# Substitutions in a minibinder against NrdI

The target is protein NrdI from Brucella melitensis biotype 2.

Target sequence: MSLIVYFSSRSGNTHRFVERLGVRSSRIPLEASGALQVREPFVLVTPTYGGGSTKGAVPNPVIRFLNDADNRALIRGVIAAGNSNFGEAFCIAGNIISAKCGVPYLYRFELLGTAEDVGNVRNGMEQFWTRQTQA

Starting binder: NNLSISELREKILEELREAAKKYGSKSAKFVLEQFDRTEDFKKFSKSSLEFFLEYIKKNPKSQDLGFIYAYLALKN

All structures and binding outcomes here are computed predictions, not measurements.

## Trial 1: A70G

If the starting binder is edited by A70G, it is predicted to bind the target far more strongly. In binder helix 5, A70 rests its methyl group against target P104 and L106, whereas glycine only grazes these residues and target F128. Glycine usually costs helix stability, so the gain suggests that space is tight and that removing the methyl lets the helix sit better. This variant becomes the baseline, the best design so far.

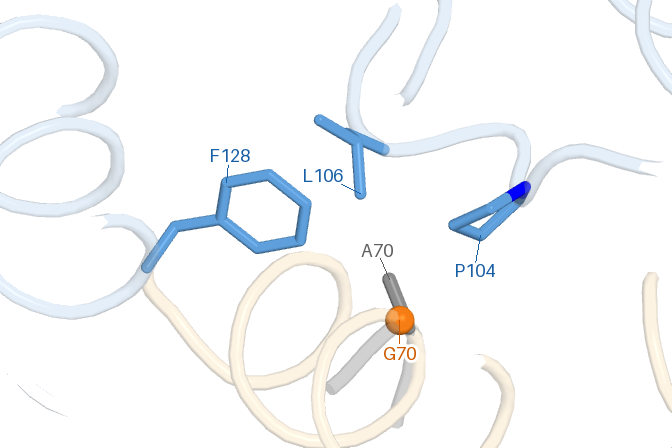
A70G beside target P104, L106 and F128, with the old side chain gray, the new one orange and target residues blue. Dashes in these pictures mark polar contacts in a single prediction; the text goes by what most predictions agree on, which may be fewer bonds.

## Trial 2: K57E

Against the baseline, K57E leaves predicted affinity about level. Neither lysine nor glutamate at this site in binder helix 4 keeps contact with the target, which probably explains why reversing the charge matters so little. The substitution is not kept.

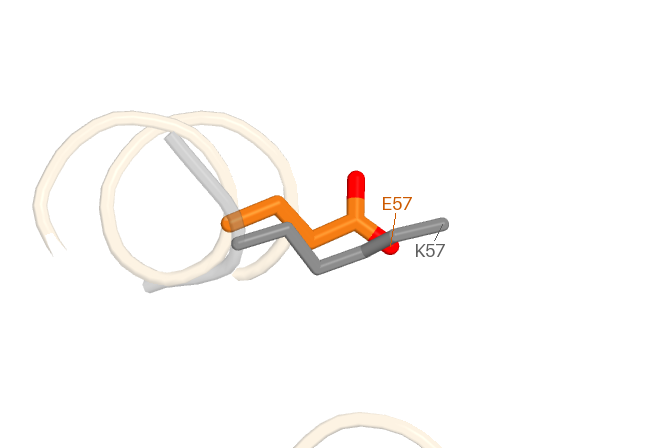
K57E, with no target residue near enough to draw.

## Trial 3: I68W

Predicted binding under I68W is impaired. Both side chains, on binder helix 5, lie against target R131, so the contacts alone do not explain the loss. The bulky indole may be harder to accommodate. The baseline keeps I68.

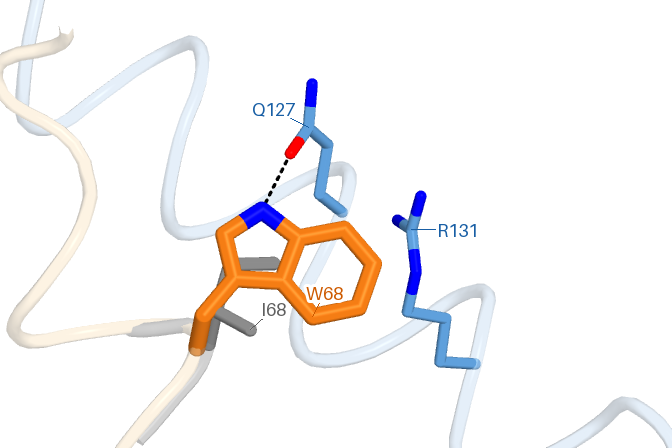
I68W beside target Q127 and R131.

## Trial 4: F67L

With F67L, the binder is expected to bind less strongly. F67, in binder helix 5, sits in a largely hydrophobic pocket formed by target I79, L106, Y107, V121, G124 and M125. Of these, leucine retains only L106 and G124, and binder L74 also loses target F128.

Backbone hydrogen bonds appear with target L106 and W129, but they apparently cannot make up for a poorly filled pocket. F67 stays.

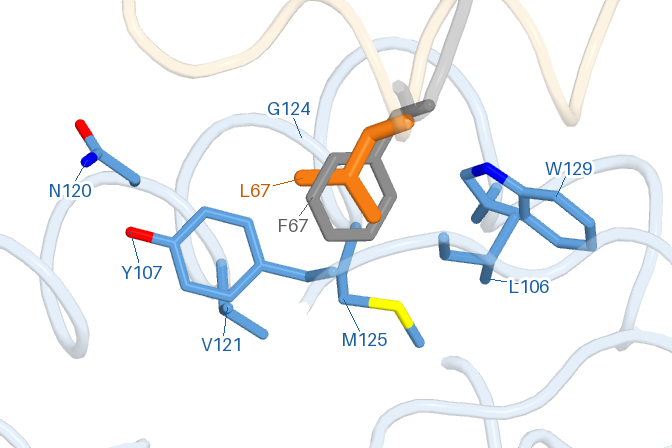
F67L among target L106, Y107, V121, G124, M125 and W129.

## Trial 5: L74R

Relative to the baseline, L74R lowers predicted affinity. L74, in binder helix 5, meets target R76, P104 and F128. Arginine reaches the same residues but brings a positive charge close to target R76, making repulsion a likely cause. L74 is retained.

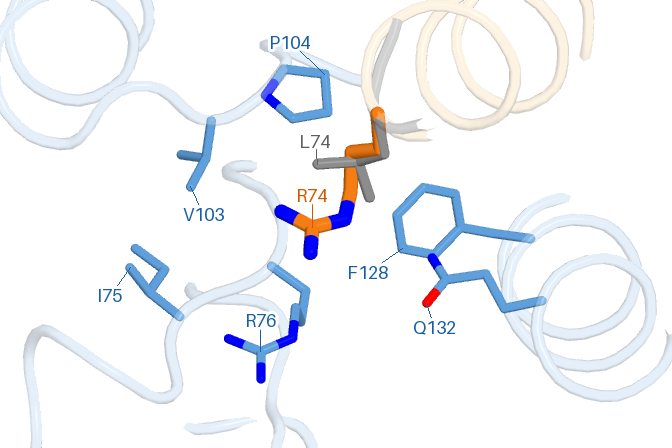
L74R near target R76, P104, F128 and Q132.

## Trial 6: D64I+Y71A

Modelled binding under D64I+Y71A is improved. In a binder loop, D64 only brushes target G124 and Q127, while isoleucine settles against both and against target N120. A nonpolar side chain can cover this helical surface without the cost of stripping water from a charge.

In binder helix 5, Y71 lies against target F128, R131 and Q132. Alanine still meets the first two and has a backbone hydrogen bond with Q132. Elsewhere, binder F51 gains target R131, and binder L74 gains target Q132. This trial alone cannot divide the credit, and both substitutions enter the baseline.

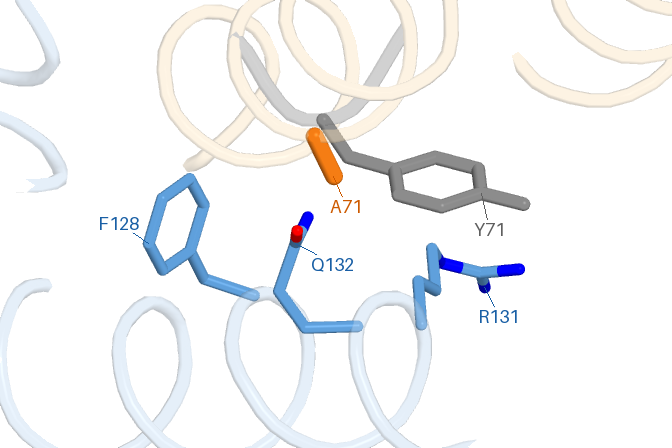
Y71A beside target F128, R131 and Q132.

## Trial 7: F67Y

If the baseline takes F67Y, it is predicted to bind less strongly. Tyrosine keeps most of the pocket contacts but loses target V121, and binder L74 parts from target Q132. The added hydroxyl probably suits this nonpolar site poorly, since it needs both room and a hydrogen-bond partner. The baseline keeps phenylalanine.

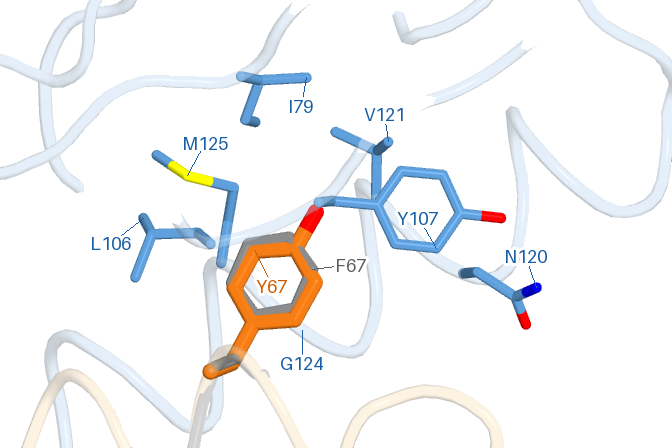
F67Y among target I79, L106, Y107, V121, G124 and M125.

## Trial 8: I68V

I68V keeps computed affinity near the baseline. The shorter valine no longer holds contact with target R131, and binder R37 loses a hydrogen bond to target N95. Together with I68W, this suggests that binder position 68 contributes little and tolerates trimming better than added bulk. The baseline is unchanged.

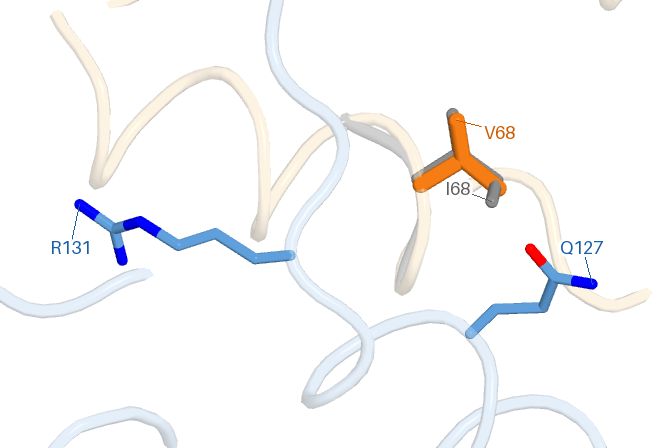
I68V beside target Q127 and R131.

## Trial 9: A71Y

Predicted binding under A71Y is preserved. The restored tyrosine lies against target F128, R131 and Q132, the residues that alanine also meets. Binder I64 gains target N123, while binder F51 and L74 lose target R131 and Q132, respectively.

Because this reverses half of trial 6 with little effect, D64I is the likely source of that gain. The baseline keeps A71.

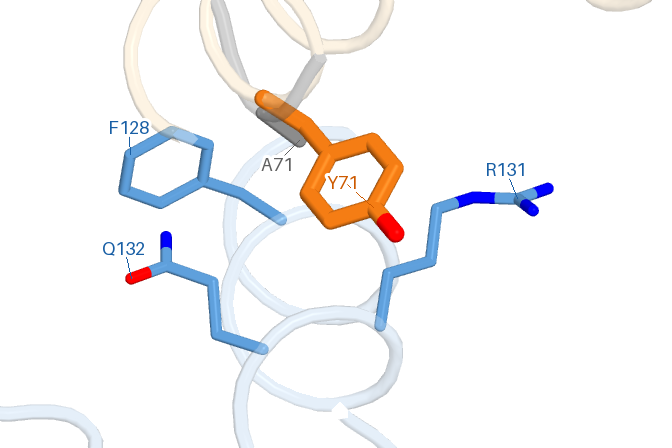
A71Y beside target F128, R131 and Q132.

## Trial 10: K75Q

Edited by K75Q, the binder is expected to bind about as strongly as before. K75, in binder helix 5, only skims target R131. Glutamine forms a hydrogen bond to that residue's backbone, while binder I68 loses its contact there. The changes may offset each other, or the new bond may simply replace one with water. K75Q is not carried forward.

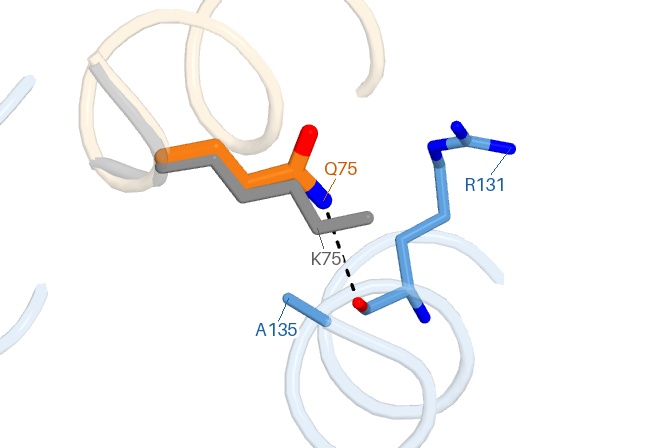
K75Q near target R131 and A135.

## Trial 11: E33D+G70V

Compared with the baseline, E33D+G70V sharply lowers predicted affinity. In binder helix 2, aspartate preserves the salt bridge that E33 makes with target R108. Valine presses against target P104 and L106, which glycine hardly reaches. Meanwhile binder R37 loses its hydrogen bond to target N95, binder F67 loses target F128, and binder I68 loses target R131.

Crowding at binder position 70 would agree with trial 1, although this pair does not isolate it. Neither substitution is kept.

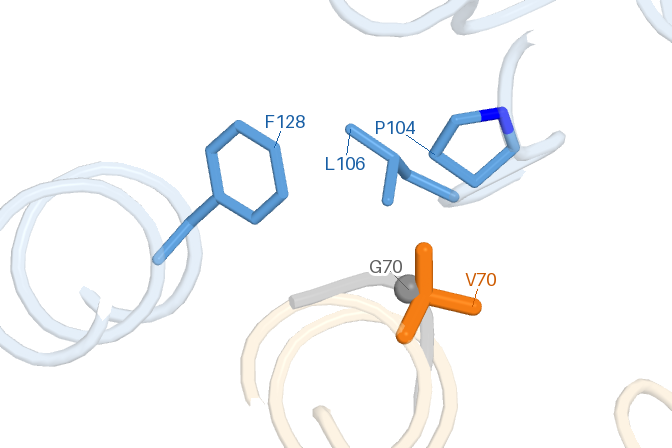
G70V beside target P104, L106 and F128.

## Trial 12: D36E

Computed binding under D36E is essentially unchanged. The side chain in binder helix 2 grows longer and keeps its charge, but neither version makes lasting contact with the target, so little effect is unsurprising. D36 remains.

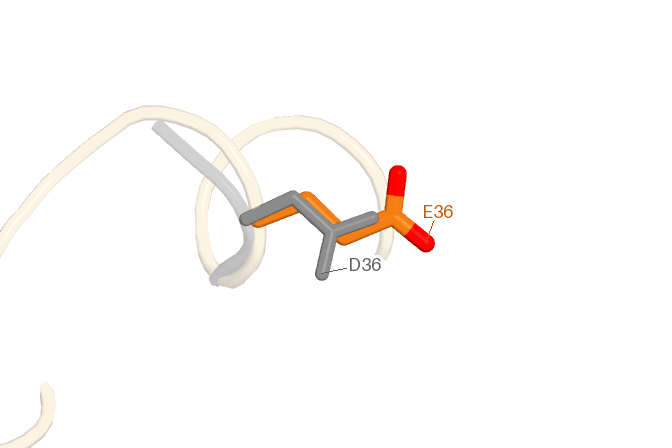
D36E, with no target residue near enough to draw.

## Trial 13: A73V

With A73V, the binder is predicted to bind more strongly. A73, in binder helix 5, has no stable partner on the target, whereas valine reaches target P104. Its branched side chain probably helps by covering more of the nonpolar proline ring. A73V joins the baseline.

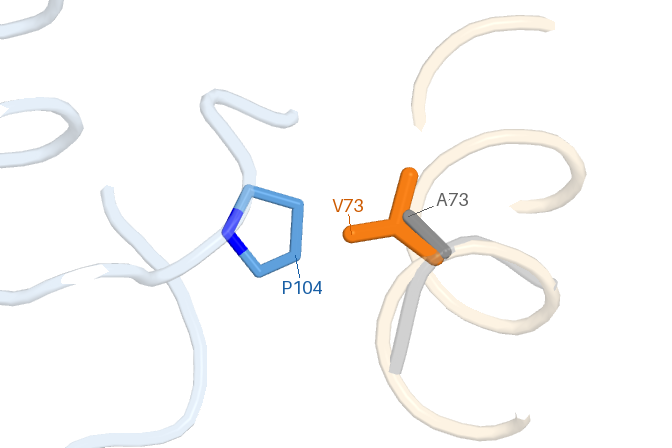
A73V beside target P104.

## Trial 14: R37F+Y55N

Against the new baseline, R37F+Y55N lowers modelled affinity. R37, in binder helix 2, rests on target N95, and Y55, in binder helix 4, lightly touches target R131. Neither replacement maintains a target contact.

Binder Q34 gains a hydrogen bond to target N95, and binder F35 meets target P104 as binder V73 loses it. This suggests a less favorable seating, but neither substitution can be blamed individually. Both are set aside.

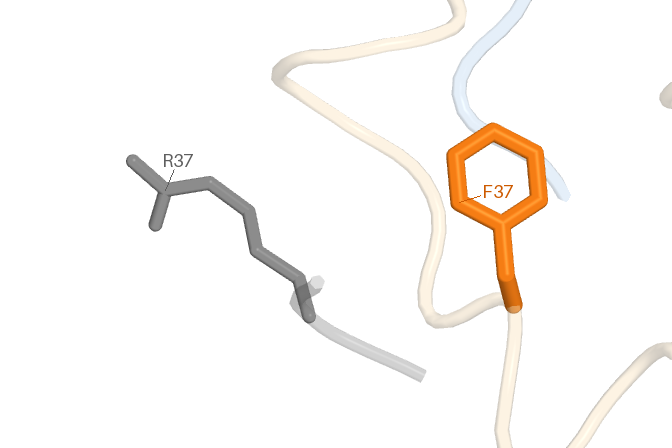
R37F, with the old binder laid onto the new pose and no target residue near enough to draw.

## Trial 15: G70M

Predicted binding under G70M is severely impaired. Methionine lies against target P104 and L106, where glycine makes only glancing contact, and binder V73 loses target P104. This single substitution supports the inference that a side chain here wedges binder helix 5 away from the target, even while making contacts of its own. G70 stays.

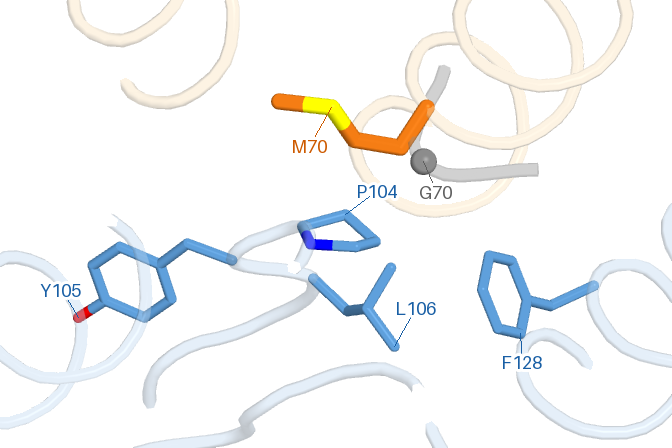
G70M beside target P104, Y105, L106 and F128.

## Trial 16: Q63S+F67R

If edited by Q63S+F67R, the binder is predicted to bind far less strongly. In the baseline, binder loop residue Q63 grazes target Y107, E116 and N120, while binder F67 fills its hydrophobic pocket. The variant cannot be placed reliably on the target, so its contacts are unknown. Putting a charge into that pocket is a plausible cause, though the effect of Q63S is not separated. Neither substitution is kept.

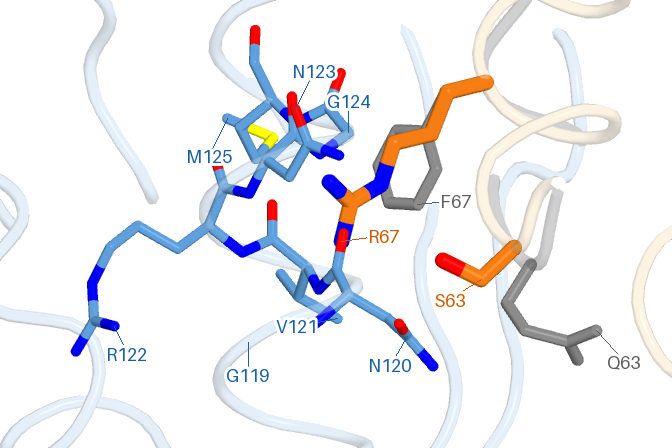
Q63S+F67R, with the variant laid onto the earlier design's pose beside target G119 through M125.

## The resulting design

The best design overall is that of trial 13, which carries D64I+A70G+Y71A+A73V. It is predicted to bind far more strongly than the start, and its interface is modelled with confidence.

Final binder: NNLSISELREKILEELREAAKKYGSKSAKFVLEQFDRTEDFKKFSKSSLEFFLEYIKKNPKSQILGFIYGALVLKN

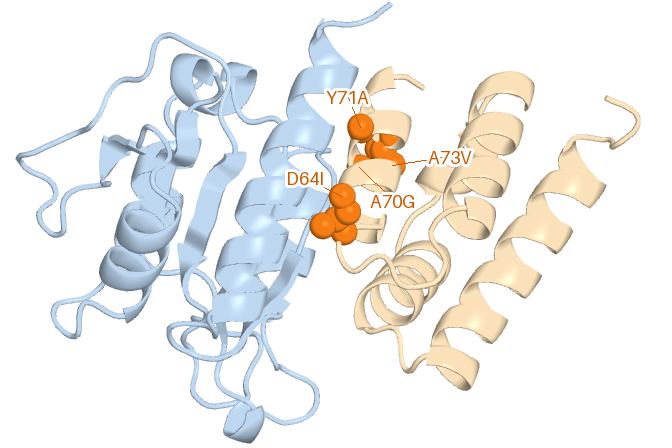
The whole final complex, with the target pale blue, the binder pale orange and side chains that differ from the start as orange spheres.

## What this target wants from a binder

The predictions favor a closely fitted, largely nonpolar face on binder helix 5. Binder position 67 prefers phenylalanine, which reaches target I79, L106, Y107, V121, G124, M125 and F128. Binder position 70 prefers glycine, apparently because target P104 and L106 leave little room. Around this core, the favored binder residues are valine at 73 against target P104, leucine at 74 near target R76 and F128, and probably isoleucine at 64 against target N120, G124 and Q127.

Binder helix 2 supplies another patch, with F30 against target Y105 through R108, E33 paired with target R108, and R37 on target N95. Binder F51 adds contact with target R131. None of these positions is varied alone, so their preferences are less certain. The binder tolerates alanine or tyrosine at 71 and valine at 68, as well as D36E, K57E and K75Q.

On the binder, the predictions argue against adding a side chain at 70, using a smaller or more polar residue at 67, placing a bulky ring at 68, or bringing positive charge to 74 beside target R76.